The target is a bacterial DUF3969 family protein.

Target sequence: MKISINADDLDQFKFFLNTLLLGGVTALLQKKANIDDIEYLMFGPKSIELLKLIPVEPVYSDLIHQGTEIEDIASLLPGELNNYLESLQEAILHNYQSISLSKQDPVKITLFFDKTEYLVK

Starting minibinder sequence: MIELLKKLKKEADVLLKEMEKGEIDYKQIAKYFRKKIKEYKGLSPRDKFEVMSDIRYYILDYIEKLLQ

Folding the sequences together gives this model.
């Protein structure tokens, strides 16, 4: 199964990325997802390389880099994990203030399975 | 700590070559060093985190250069 994500402009892309980051970090804070799964999904070298191709503010690549440290903190400084995740969540929530969506062009996801197309980020 | 980091970076160079061959991935390399550093005696938890942070960024920088 393949899922594709199409974003027409940078603000649609930032809205999608920031919302995905928020969901991942919140799931970790709520202990509803494994750190390995979230890091594989969004906090690894593939996400870092993707952001080099897209001219968004440095705060987004900084968040990806900070996300790569989550398992290190969980393993080596476990008492700091919750505060670290809360700090990431706060920064992600703040980013919405700098994202300007057009009312006419919302972010869209098209799913394909078997004989249909799935949009994947 | 400088001596430990030098040793770890030499090991990382070997493992990164294995990754280029497709035999292991970034997560496996990171997991290897995290375990090794956690078990290292004579460092505080904070120092262990700093060493792990340094080696992880060394690895990510290497991967960045491979992918352009």

All structures and outcomes described here come from computation, and none from measured binding.

Trial 1 makes K27→H in helix 2 of the binder, where the lysine forms salt bridges with target D36, E39 and E71. With this mutation, the target is predicted to find the binder a tighter partner, and the variant becomes the running best. The histidine gives up those bridges and rests against target Y40. Contact between rings may be worth more here than charge pairs, which compete with water.

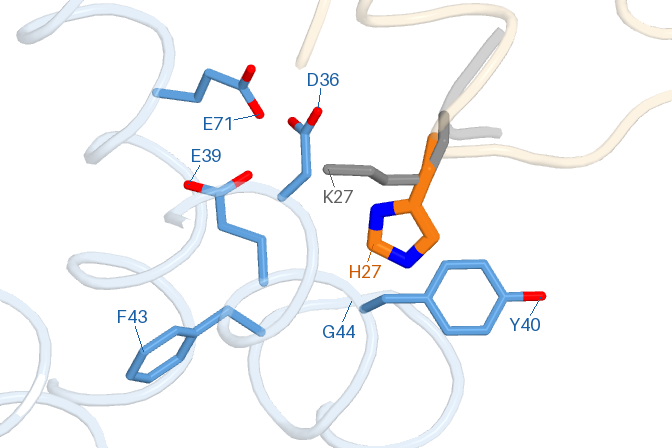
K27→H beside target D36, E39, Y40 and E71, with the old side chain gray, the new one orange and target residues blue. Only one of the repeated predictions is pictured each time, with dashes for its possible hydrogen bonds; a bond that most other predictions lack is treated as absent in the text.

Trial 2 makes I63→Q in binder helix 3, where the isoleucine lies against target P45. On this prediction, binding is about the same, and the mutation is not kept. Glutamine reaches the same proline, suggesting that this contact does not require a fully nonpolar side chain.

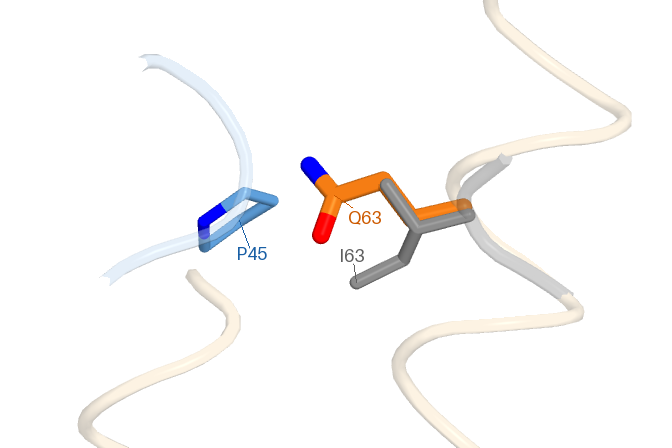
I63→Q beside target P45.

Trial 3 combines M52→Y and R56→H in helix 3. The methionine touches target D72 and L76, while the arginine hydrogen-bonds to target T68, lies along E69 and forms a salt bridge with D72. Per the model, the pair probably lowers affinity sharply, and it is discarded. Both new residues hydrogen-bond to target D72, but the salt bridge from position 56 is gone, as is that between binder R34 and target E71. Lost charge pairing or crowding by the rings could be responsible.

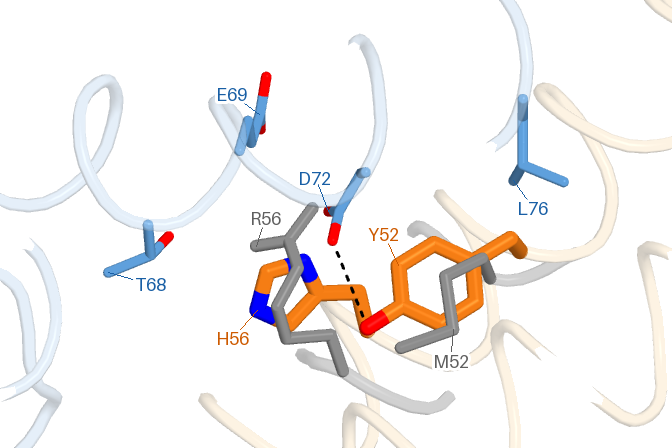
R56→H and M52→Y among target T68, E69, D72 and L76.

Trial 4 pairs F49→M with R56→G. Binder F49, also in helix 3, sits against target D72, I73, L76 and L77, and R56 engages T68, E69 and D72. The target is expected to find this variant a looser partner, so the running best stands. Methionine preserves the phenylalanine's contacts and adds target E69, whereas glycine makes no lasting contact. Glycine also tends to destabilize helices, making it the likelier cause, though the two mutations are not separated.

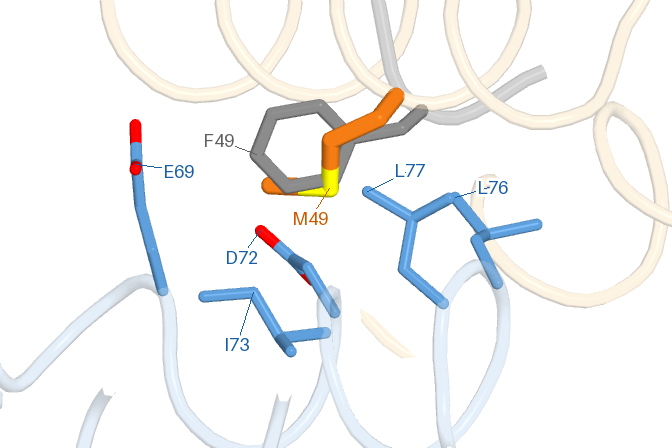
F49→M among target E69, D72, I73, L76 and L77.

Trial 5 introduces P45→R and K48→R in binder helix 3. The proline only grazes target L76 and L77, and the lysine grazes L76. The prediction leaves binding essentially unchanged, and neither mutation is kept. The arginines are just as peripheral, so their charge apparently finds little to do beside these leucines.

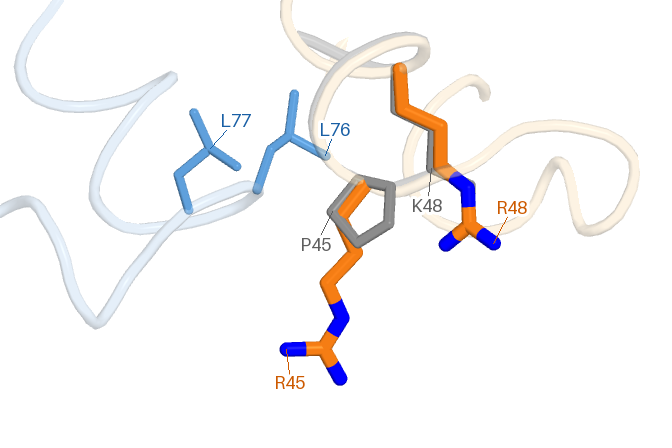
Binder P45→R and K48→R near target L76 and L77.

Trial 6 makes Y26→V and K38→T in helix 2, where the tyrosine touches target P45 and the lysine touches target L76. In the model, these mutations probably reduce affinity, and they are dropped. Both new residues retain their partners, but binder F49 and M52 lose contact with target L76, and binder R56 loses its hydrogen bond to T68. The shorter side chains may seat the binder less well, although either could be responsible.

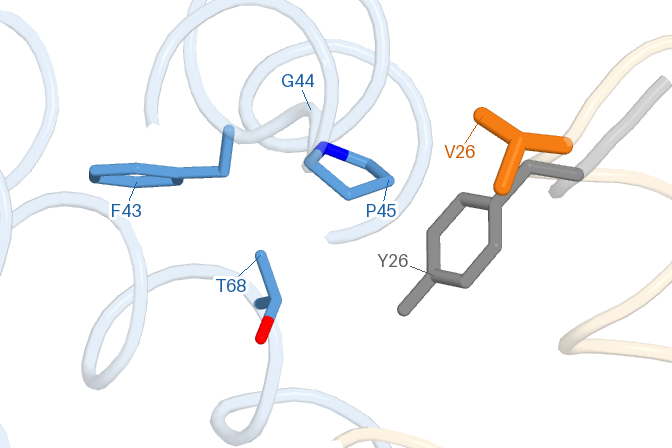
Y26→V near target F43, G44, P45 and T68.

Trial 7 changes that same lysine beside target L76, with K38→R alone. The target is predicted to find the binder an all but unchanged partner, and lysine stays. Arginine keeps the leucine contact and hydrogen-bonds to target S75. Either long, basic side chain seems able to serve here.

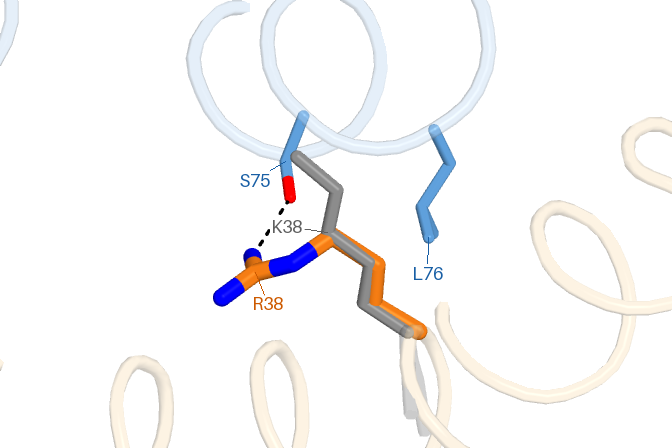
K38→R beside target S75 and L76.

Trial 8 makes K31→Y in helix 2, replacing a lysine that forms a salt bridge with target D36. On this prediction, binding is no different to speak of, and the running best is retained. The tyrosine finds no consistent partner on the target, which suggests that the lost bridge contributes little.

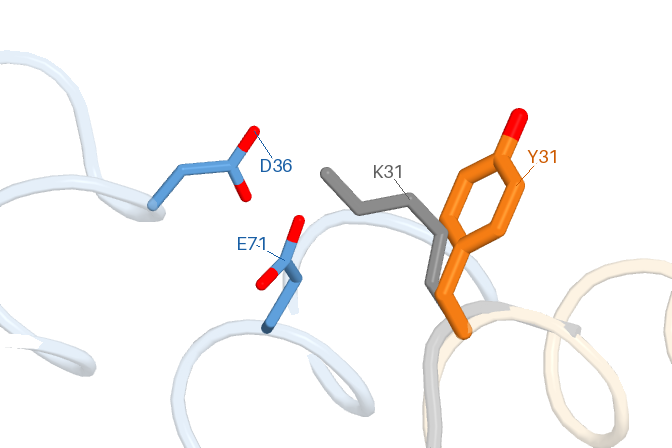
K31→Y near target D36 and E71.

Trial 9 combines R56→K with E64→H in helix 3. The arginine engages target T68, E69 and D72, and the glutamate forms a salt bridge with target K52. Per the model, the pair probably has little effect on affinity, and it is not carried forward. Lysine preserves hydrogen bonding to target T68 and the bridge to D72, while histidine turns to hydrogen-bond with target E49. A long cation may be sufficient at position 56, unless the two mutations offset each other.

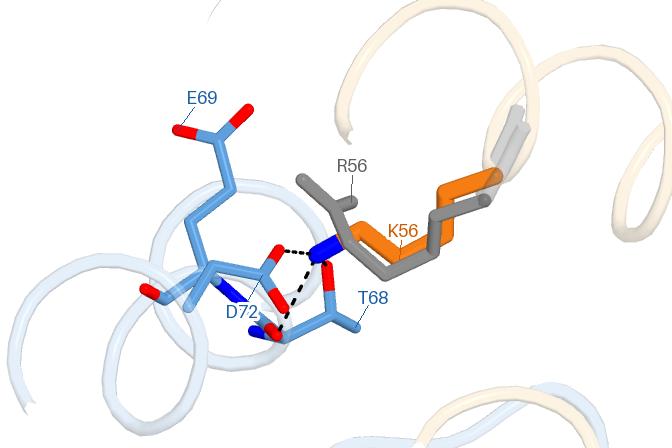
R56→K beside target T68, E69 and D72.

Trial 10 makes R34→A and R56→E. Binder R34, in helix 2, touches target S75 and forms salt bridges with E71 and D72, the latter shared with binder R56. The target is expected to find this variant a far looser partner, and it is set aside. Alanine no longer holds any contact, and glutamate brings negative charge close to target E69 and D72. Removing both cations from an acidic patch while adding repulsion plausibly explains the size of the loss.

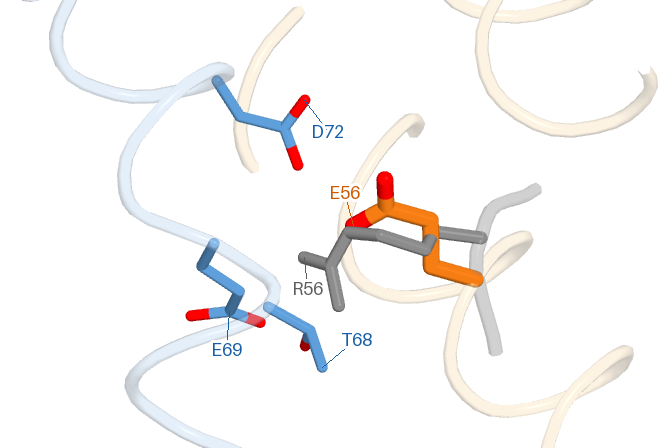
R56→E beside target T68, E69 and D72.

Trial 11 returns to the isoleucine against target P45, with I63→V. Predicted binding is much the same, and isoleucine remains. Valine still touches the proline, so, taken with the glutamine result, the position appears tolerant of modest changes in size and polarity.

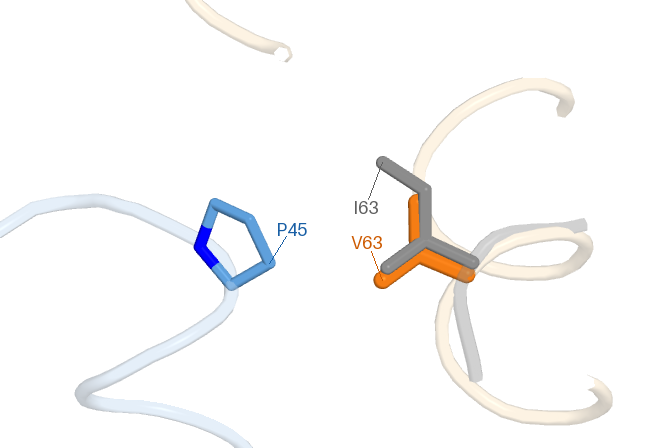
I63→V beside target P45.

Trial 12 pairs R34→Q with E64→L. The arginine touches target S75 and forms salt bridges with E71 and D72, and the glutamate pairs with target K52. According to the model, the mutations probably boost affinity, and both join H27 in the running best. Glutamine hydrogen-bonds to the backbone of target E71 and to D72 while staying against S75. Leucine lies across target I48, E49 and K52, and binder S53 gains a hydrogen bond to target E69. Leucine may help by covering nonpolar surface and removing a negative charge near target E49, with glutamine maintaining the polar contacts, but neither is tested alone.

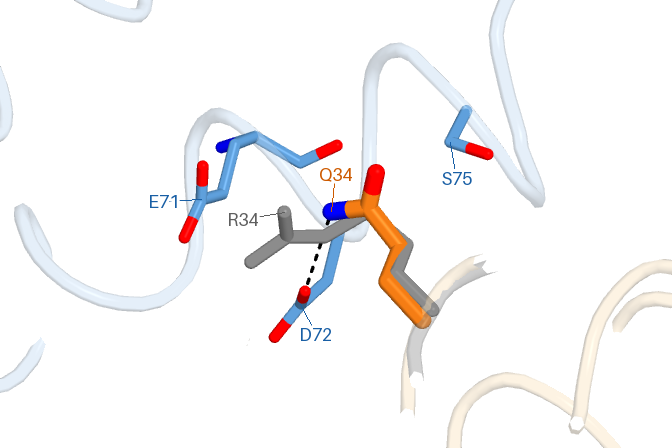
R34→Q beside target E71, D72 and S75.

Trial 13 makes L67→I near the end of helix 3, where the leucine touches target E49. The target is predicted to find the binder a comparable partner, so leucine is retained. Isoleucine makes the same contact, and the position of the branch seems to matter little.

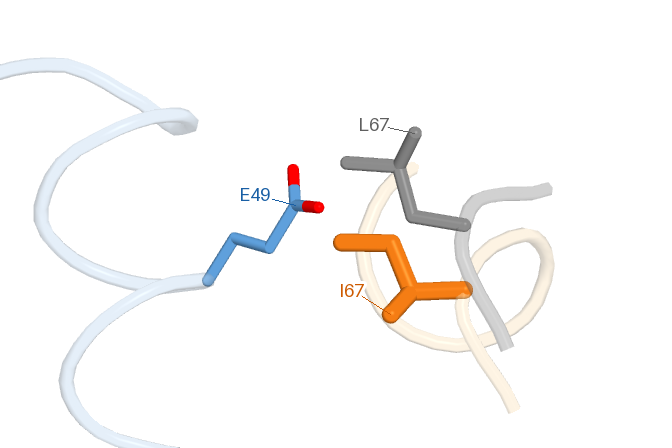
L67→I beside target E49.

Trial 14 makes Y26→P, replacing the tyrosine against target P45. On this prediction, binding is much weaker, and the mutation is rejected. The new proline still touches target P45, but the binder shifts position. Binder Q34 loses its contact with target S75 and its hydrogen bond to the E71 backbone, and binder K38 loses its bond to the S75 backbone. The large ring may help seat helix 2, which would also fit the loss seen with valine in trial 6, though proline's backbone constraints could contribute.

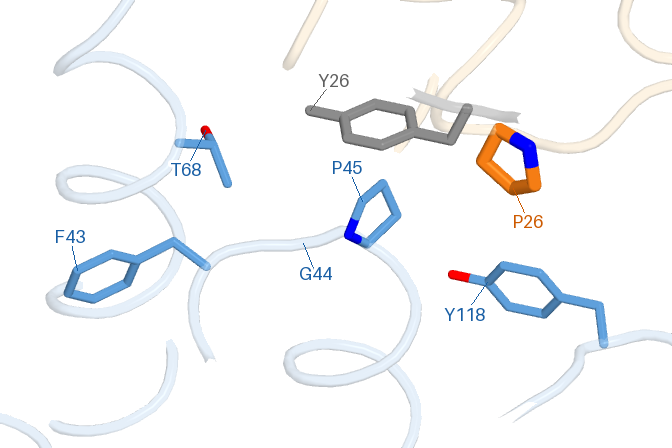
Y26→P near target F43, G44, P45, T68 and Y118.

Trial 15 combines M52→F with L64→N. The methionine touches target D72 and L76, and the leucine covers target I48, E49 and K52. Per the model, the pair probably cuts affinity substantially, and the running best stands. Phenylalanine keeps only target D72, asparagine merely brushes I48 and K52, and binder Q34 and K38 lose contacts with target S75. Reduced nonpolar coverage at both sites is a likely reason. As in trial 3, an aromatic residue at binder position 52 accompanies a large loss without being isolated as its cause.

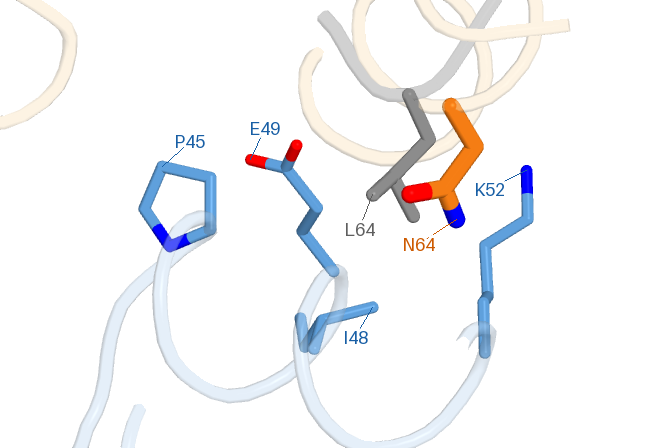
L64→N near target P45, I48, E49 and K52.

Trial 16 makes R56→S and I63→M. In the running best, the arginine hydrogen-bonds to the backbone of target T68 and forms salt bridges with E71 and D72, while the isoleucine touches target P45. The target is expected to find this variant a much looser partner, and it is discarded. The model cannot place the binder reliably, so no new contacts can be assigned. Because position 63 tolerates glutamine and valine, suspicion falls mainly on the short, uncharged serine.

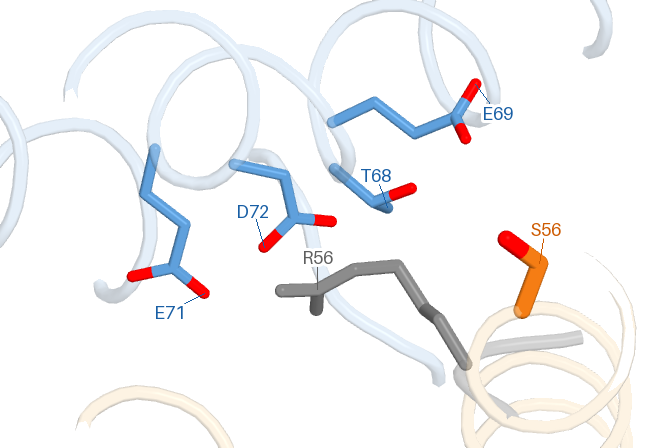
R56→S, with the variant laid onto the running best's pose, near target T68, E69, E71 and D72.

Trial 17 pairs F49→A with R56→K. The phenylalanine contacts target E69, D72, I73 and L77, and the arginine engages T68, E71 and D72. The prediction makes binding far weaker, and neither mutation is kept. Alanine reaches only target L77. Lysine retains T68 and the bridge to D72, but both it and binder K31 end up without a bridge to target E71. Since lysine is tolerated in trial 9, albeit in a different background, the missing phenyl ring is the more likely cause.

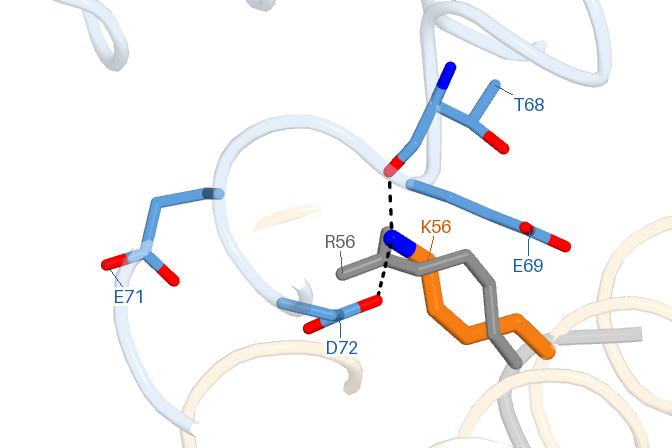
R56→K beside target T68, E69, E71 and D72.

The best design overall is that of trial 12, carrying K27→H, R34→Q and E64→L. It is predicted to bind far better than the starting design, and its interface is modelled with confidence.

Final sequence: MIELLKKLKKEADVLLKEMEKGEIDYHQIAKYFQKKIKEYKGLSPRDKFEVMSDIRYYILDYILKLLQ

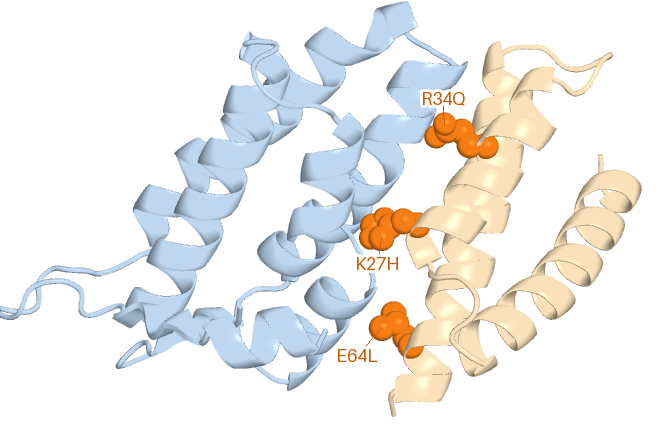
The final complex, with the target pale blue, the binder pale orange and the side chains that differ from the start shown as orange spheres.

Against this target, the predictions favor a binder that covers the nonpolar patches on either side of an acidic stretch and answers that stretch with a well-placed cation. Binder position 56 appears to need arginine, or possibly lysine, to reach target T68 and D72. Every variant with histidine, glycine, glutamate or serine there fares worse, although each carries a second mutation. On one side, a large hydrophobic residue at binder position 49 and methionine at 52 cover the patch formed by target I73, L76 and L77. On the other, the favored residues are tyrosine at binder position 26 against target P45, histidine at 27 against target Y40, and leucine at 64 across target I48, E49 and K52. Binder L60, never varied, also contacts target P45 and I48. Glutamine at binder position 34 suits target E71, D72 and S75, at least in combination with L64.

Binder positions 31, 45, 48, 63 and 67 tolerate the substitutions tried singly or as a neutral pair, and 38 accepts either lysine or arginine. The predictions argue against negative charge facing target E69 and D72, against small side chains at binder positions 26, 49 and 56, and, less firmly, against aromatic rings at 52 or asparagine at 64. They give no reason to preserve every salt bridge, since both improvements trade charge pairs for other contacts.